User: The target is a histidine kinase/HSP90-like ATPase domain-containing protein from Helicobacter: MHSKIFNVSADFKSIDKLIKNLPVFSLTKHQDITLVLFEVLSNILEHAIFGNEKNEIFEGKIKKSLQKINLSFFHQSNKLEVIIHYRRIPYTKKSRCFFGGNGKKIIKYLCKNYSYGNIGKMAYEKISFCLK

The starting binder is a nanobody: QVQLQESGGGLVQAGGSLRLSCAASGSFFIILPMGWYRQAPGKQRELVAAISRNGNTDYANSVKGRFTISRDNAANTVYLQMNSLKPEDTAVYYCNVATYSRGEPIKSYWGQGTQVTVSS

This is the structural model for those sequences.
């Protein structure tokens, strides 16, 4: 089992940088992996980290997230599992669906498995890919 | 299967301290978040503290400054240091951990609970 761990600042610029520099686990699946990861991470930022931060544009202060999003890649044979762990805001929407229609379709058709949960505000997600 | 072993509860005078421990064992790859919940008689179970795999923490407002959560990833153990205890901290305390195992959904597990009683 080979693993790689990334801690990425919770902003779109840092996510773009991660995706552009993502290790190639499979030449034929690289685009699928990057597409799924971008969709999942964008959803996390928009809905789980910044979604209901109404005071983010304080007069005289800028509320910022100092957290790092942890990504752990577990690669063995033709399987890649990606664990994403982060601190979320309190749950206030039922979009379960962190994903709109396109995001849901991307997850459903491009990766093998997807699951999530939390303990308190500490959220986790798992994405599984078949690399053949 | 993951087994949780909780320890450190008991009876203590107000102002005193206790240290709770919860060790996870069994078949898994890694432990993700770990945390403590508590339930007092007649009340709903509430989060006390949670800690991420990389050390980020969250605390209930009622315990901030008095309780400290920590984890030892090598020992798969979460700790709750409880200082300046008050009678309102009296509750059953439950350990909750989430684990990653290859090829399985991430699962969370609850301890059996340990009683903490703070007398005035």
């Amino acid at each position: 089992m080979h693993s790689k761990i990334f801690n990425v600042s919770a902003d779109f610029k840092s996510i773009d940088k991660l995706i552009k520099n993502l290790p190639v686990f499979s030449l034929t699946k690289h685009q699928d992996i990057t597409l799924v990861l971008f969709e999942v991470l964008s959803n996390i930022l928009e809905h789980a980290i910044f979604g209901n931060e109404k005071n983010e544009i304080f007069e005289g202060k800028i509320k910022k997230s100092l957290q790092k999003i942890n990504l752990s890649f577990f690669h063995q044979s033709n399987k890649l599992e990606v664990i994403i762990h982060y601190r979320r805001i309190p749950y206030t929407k039922k979009s379960r669906c962190f994903f709109g229609g396109n995001g849901k379709k991307i997850i459903k058709y491009l990766c093998k498995n997807y699951s999530y949960g939390n303990i308190g505000k500490m959220a986790y997600e798992k994405i599984s890919f078949c690399l053949k | 299967q993951v087994q949780l072993q909780e320890s450190g509860g008991g009876l203590v005078q107000a102002g005193g301290s206790l240290r709770l421990s919860c060790a996870a064992s069994g078949s898994f790859f890694i432990i993700l978040p770990m945390g403590w919940y508590r339930q007092a008689p007649g009340k709903q179970r509430e989060l006390v503290a949670a800690i991420s795999r990389n050390g980020n923490t969250d605390y209930a407002n009622s315990v901030k400054g008095r309780f400290t959560i920590s984890r030892d990833n090598a020992a798969n153990t979460v700790y709750l240091q409880m200082n300046s205890l008050k009678p309102e901290d009296t509750a059953v305390y439950y350990c909750n951990v989430a684990t990653y195992s290859r090829g399985e959904p991430i699962k969370s597990y609850w301890g059996q609970g340990t009683q903490v009683t703070v007398s005035s």

Where do they meet?

Expert: Mostly on the target's strands, around Phe74, Glu81, Ile83, His85, Ile119, Met122, Tyr124 and Lys126, with all three binder CDR loops taking part. Numbering is sequential along each chain, not an antibody scheme. All structures and binding outcomes here are predicted by a model rather than measured.

User: What does Ala98Gly in the binder's CDR3 do?

Expert: Computed binding drops steeply. Ala98 rests against target Tyr124, and the variant cannot be placed reliably. Glycine removes that methyl group and may also loosen the loop.

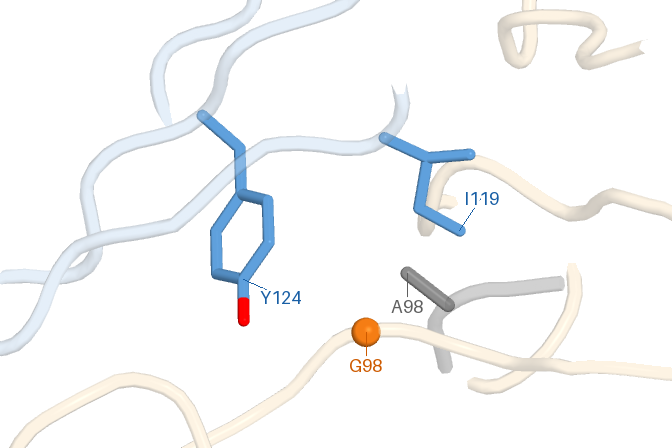
Ala98Gly near target Ile119 and Tyr124, with the old side chain gray, the new one orange and target residues blue. Only one of the repeated predictions is pictured each time, with dashes for its possible hydrogen bonds; the description keeps to bonds found in a majority of the models.

User: And Asn96Asp with Tyr100Arg, both in CDR3?

Expert: Computed binding goes far down. Originally, Asn96 touches target Ile119, while Tyr100 lies against target Phe74, Ile83 and Lys126 and hydrogen-bonds to Glu81. No dependable arrangement emerges afterward. Charges may suit these partly nonpolar surroundings poorly, but neither change is isolated.

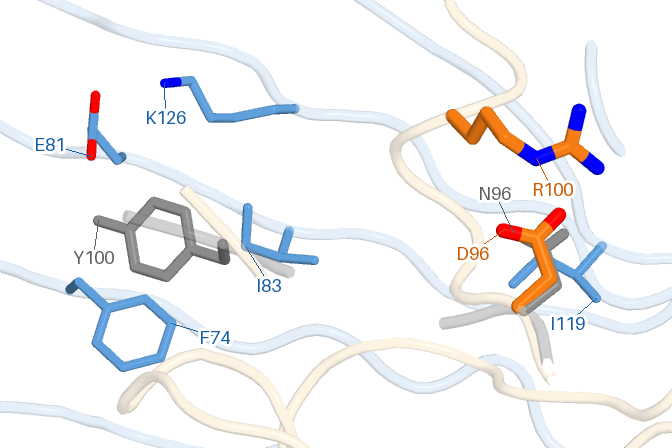
Asn96Asp and Tyr100Arg, overlaid on the earlier pose, near target Phe74, Glu81, Ile83, Ile119 and Lys126.

User: What about Ile106Pro in CDR3?

Expert: Computed binding holds about level, so Ile106 stays. Both side chains lean on target Tyr124 and Lys126, suggesting that another nonpolar shape can serve here.

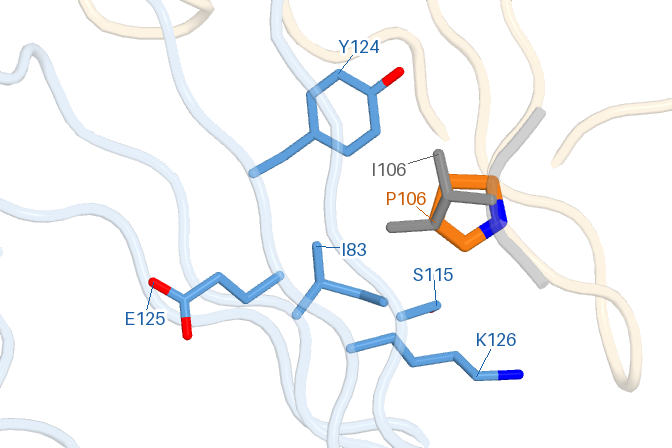
Ile106Pro beside target Ser115, Tyr124 and Lys126.

User: And Arg102Ser in the same loop?

Expert: Computed binding goes up, making this variant the working design. Arginine contacts target Met1 and hydrogen-bonds to Gln76; serine only grazes target Gln76 and Glu81. However, binder Gly103 and Ile106 gain backbone hydrogen bonds to target Lys112 and Ser115, respectively. The smaller residue may let the loop settle better.

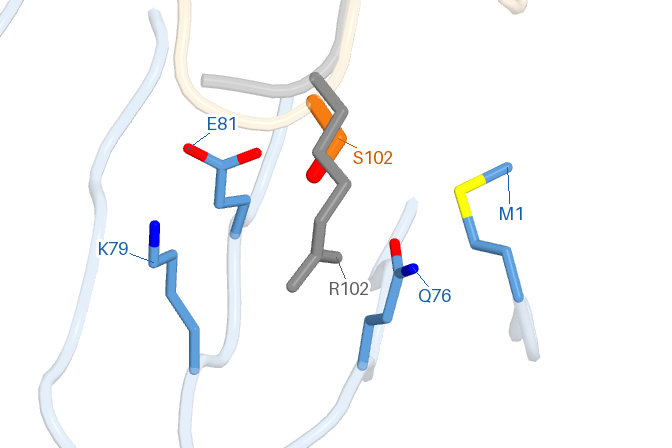
Arg102Ser near target Met1, Gln76, Lys79 and Glu81.

User: How does Tyr100Leu fare?

Expert: It lowers computed binding. Leucine still reaches target Ile83 and Lys126 but loses Phe74 and the Glu81 hydrogen bond. Despite new hydrogen bonds from neighboring binder serines, the site appears to prefer tyrosine's ring and hydroxyl.

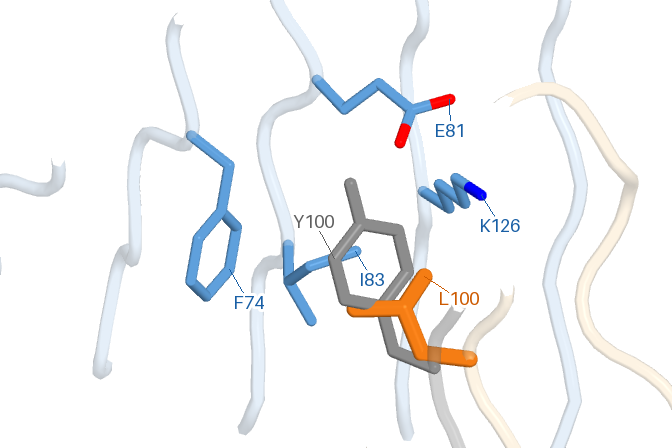
Tyr100Leu among target Phe74, Glu81, Ile83 and Lys126.

User: What happens with Leu32Tyr in CDR1?

Expert: Computed binding falls sharply. Leucine nestles against target Ile83 and Tyr124, whereas the variant has no convincing placement. The larger, stiffer ring may not fit.

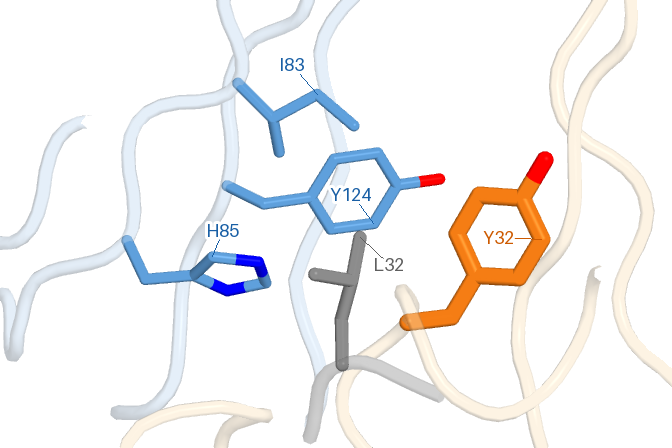
Leu32Tyr beside target Ile83, His85 and Tyr124.

User: And Gly35His, also in CDR1?

Expert: Down goes computed binding, by a wide margin. Glycine just brushes target Ile119, and with histidine the complex becomes uncertain. There may be little room for a side chain.

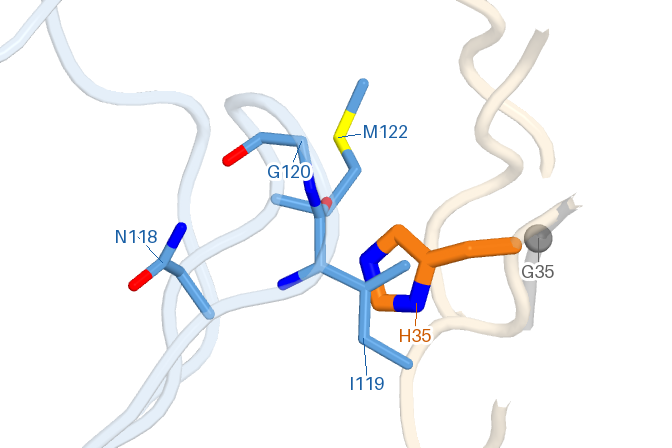
Gly35His, overlaid on the earlier pose, near target Asn118, Ile119, Gly120 and Met122.

User: What about Pro33Ala in CDR1 with Asn54Phe in CDR2?

Expert: Computed binding rises, and both changes join the working design. Alanine keeps proline's contacts with target Ile119 and Tyr124 but gives up His85 and Met122. Asparagine only skims target Asn7 and Asn70, while phenylalanine sits against Ile5 and Asn70. Binder Leu32 also gains a backbone hydrogen bond to target Tyr124. Added nonpolar contact or a freer backbone could help, but the effects cannot be separated.

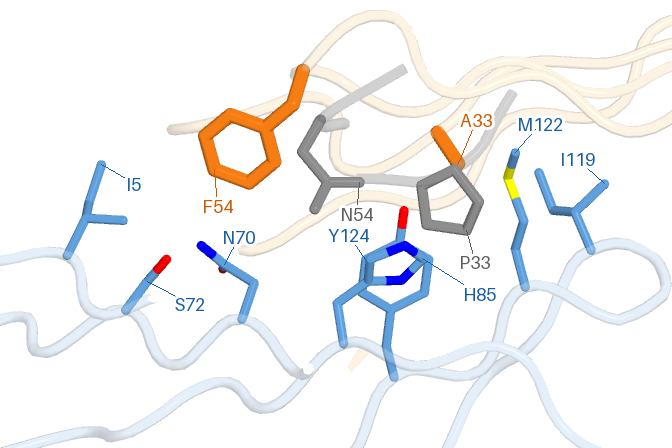
Pro33Ala and Asn54Phe with target Ile5, Asn70, His85, Ile119 and Tyr124.

User: And Ser52Asn in CDR2?

Expert: This raises computed binding and is carried forward. Either residue touches target Met122, so that contact does not explain the gain. Nearby, binder Leu32 and Arg53 pick up target His85, and framework Leu47 reaches target Ile119, while other contacts lapse, including Leu32's new hydrogen bond. The interface may be resettling.

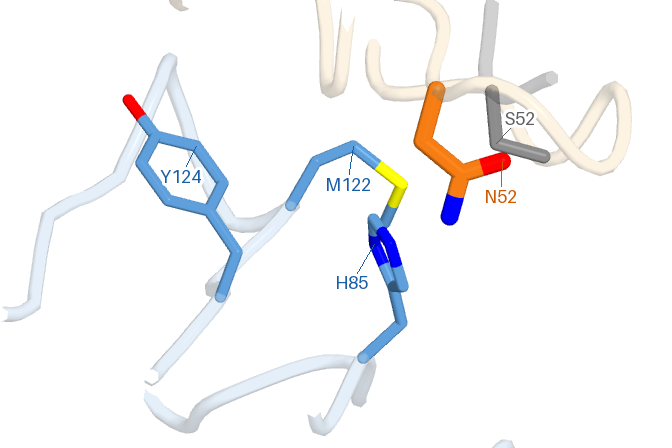
Ser52Asn near target His85, Met122 and Tyr124.

User: What does Ile106Lys do?

Expert: Computed binding plunges. Isoleucine lies across target Ser115, Tyr124, Glu125 and Lys126; the lysine variant finds no reliable position. Since proline was tolerated earlier, the trouble may be a positive charge near target Lys126.

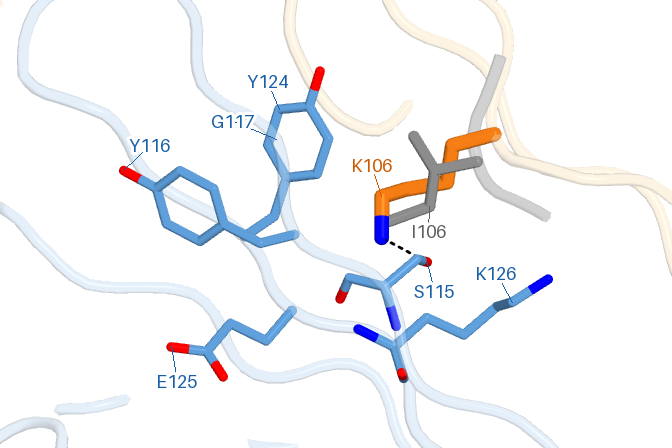
Ile106Lys beside target Ser115, Tyr124, Glu125 and Lys126.

User: How about Gly35Ile with Gly103Asn in CDR1 and CDR3?

Expert: The pair sends computed binding far down. Beforehand, Gly35 lightly touches target Ile119 and Gly103's backbone hydrogen-bonds to target Glu81; afterward, the contacts are uncertain. Crowding at position 35 would match the histidine result, though either change could be responsible.

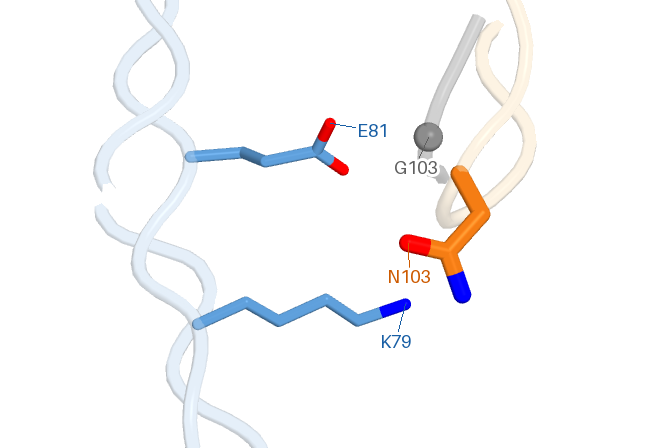
Gly103Asn near target Lys79 and Glu81.

User: And Gly103Ser alone?

Expert: Computed binding is essentially unchanged, and glycine stays. Serine preserves the backbone bond to target Glu81 and adds a hydrogen bond to Lys79, while binder Asn56 loses target Met122. An extra hydrogen bond need not bring a net gain.

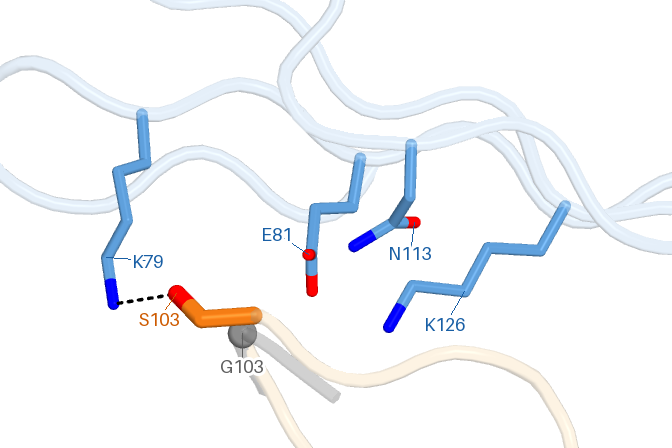
Gly103Ser near target Lys79, Glu81, Asn113 and Lys126.

User: What about Arg53Lys in CDR2?

Expert: There is little movement in computed binding, so arginine remains. It hydrogen-bonds to target Ser72 and rests on His85, both of which lysine merely grazes. Those contacts seem dispensable, or offset by gains such as binder Ser102 bonding to target Gln76.

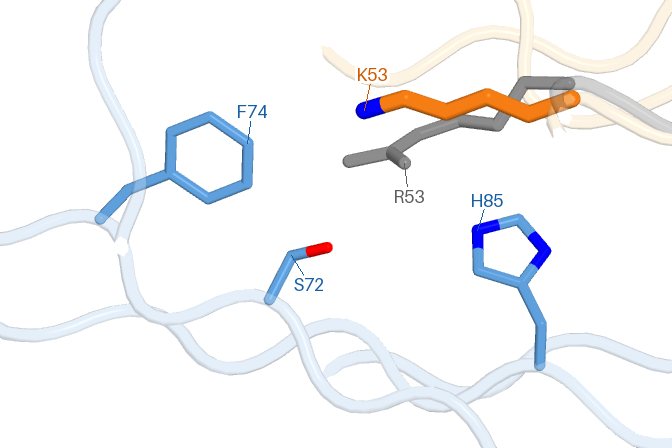
Arg53Lys beside target Ser72, Phe74 and His85.

User: And Thr57Leu, also in CDR2?

Expert: Computed binding stays about the same, and the change is not kept. Both residues hydrogen-bond to target Arg87 through their backbone, which probably makes the side chain less important.

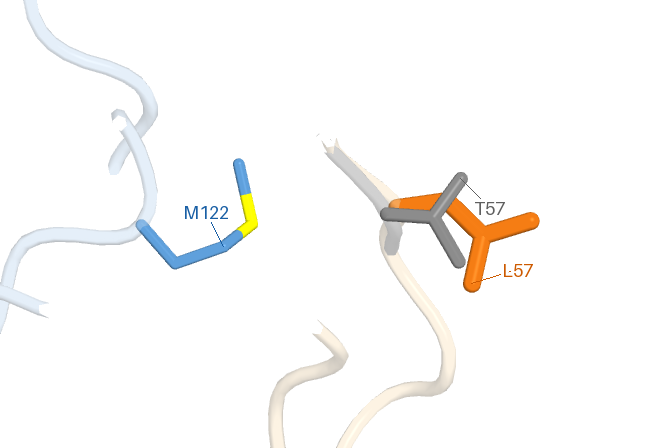
Thr57Leu near target Met122.

User: How does Phe29Glu in CDR1 fare?

Expert: It leaves computed binding roughly steady, so the working design stands. Phenylalanine lies against target Met1 and Phe74, while glutamate scarcely reaches Met1. That packing apparently contributes little.

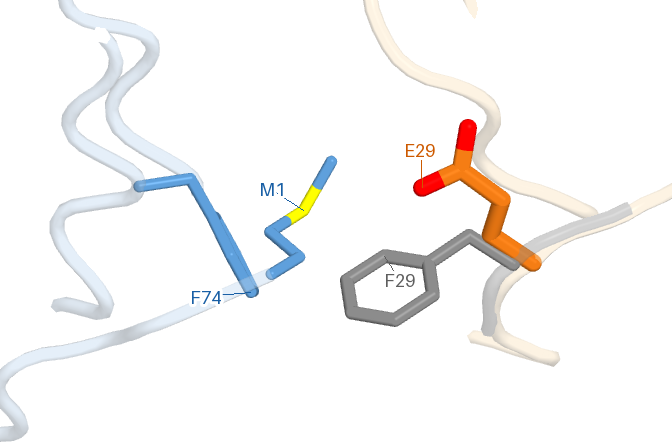
Phe29Glu beside target Met1 and Phe74.

User: Which design comes out best overall?

Expert: The one carrying Pro33Ala, Ser52Asn, Asn54Phe and Arg102Ser, with computed binding far above the start and a confidently predicted interface.

Its sequence is: QVQLQESGGGLVQAGGSLRLSCAASGSFFIILAMGWYRQAPGKQRELVAAINRFGNTDYANSVKGRFTISRDNAANTVYLQMNSLKPEDTAVYYCNVATYSSGEPIKSYWGQGTQVTVSS

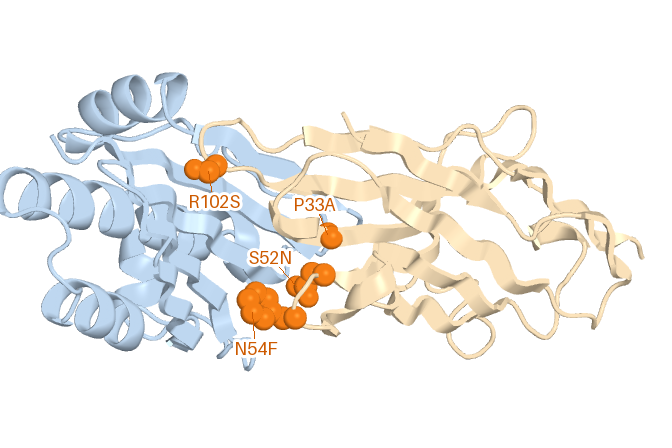
The final complex, with the target pale blue, the binder pale orange and side chains differing from the start as orange spheres.

User: What does this target want from a binder?

Expert: The predictions favor close, largely nonpolar packing across its strands. In CDR3, that means tyrosine at 100 to span target Phe74, Glu81, Ile83 and Lys126, alanine at 98 against target Tyr124, and a nonpolar residue at 106. In CDR1, they favor leucine at 32 and glycine at 35.

They also prefer serine over arginine at binder position 102, asparagine at 52 beside target Met122, and alanine at 33 paired with phenylalanine at 54. Binder positions 29, 53 and 57 each tolerate the substitution tried, and 103 accepts serine. The predictions argue against added bulk at 32 or 35, glycine at 98, losing the tyrosine at 100, lysine at 106, and charges introduced together at 96 and 100.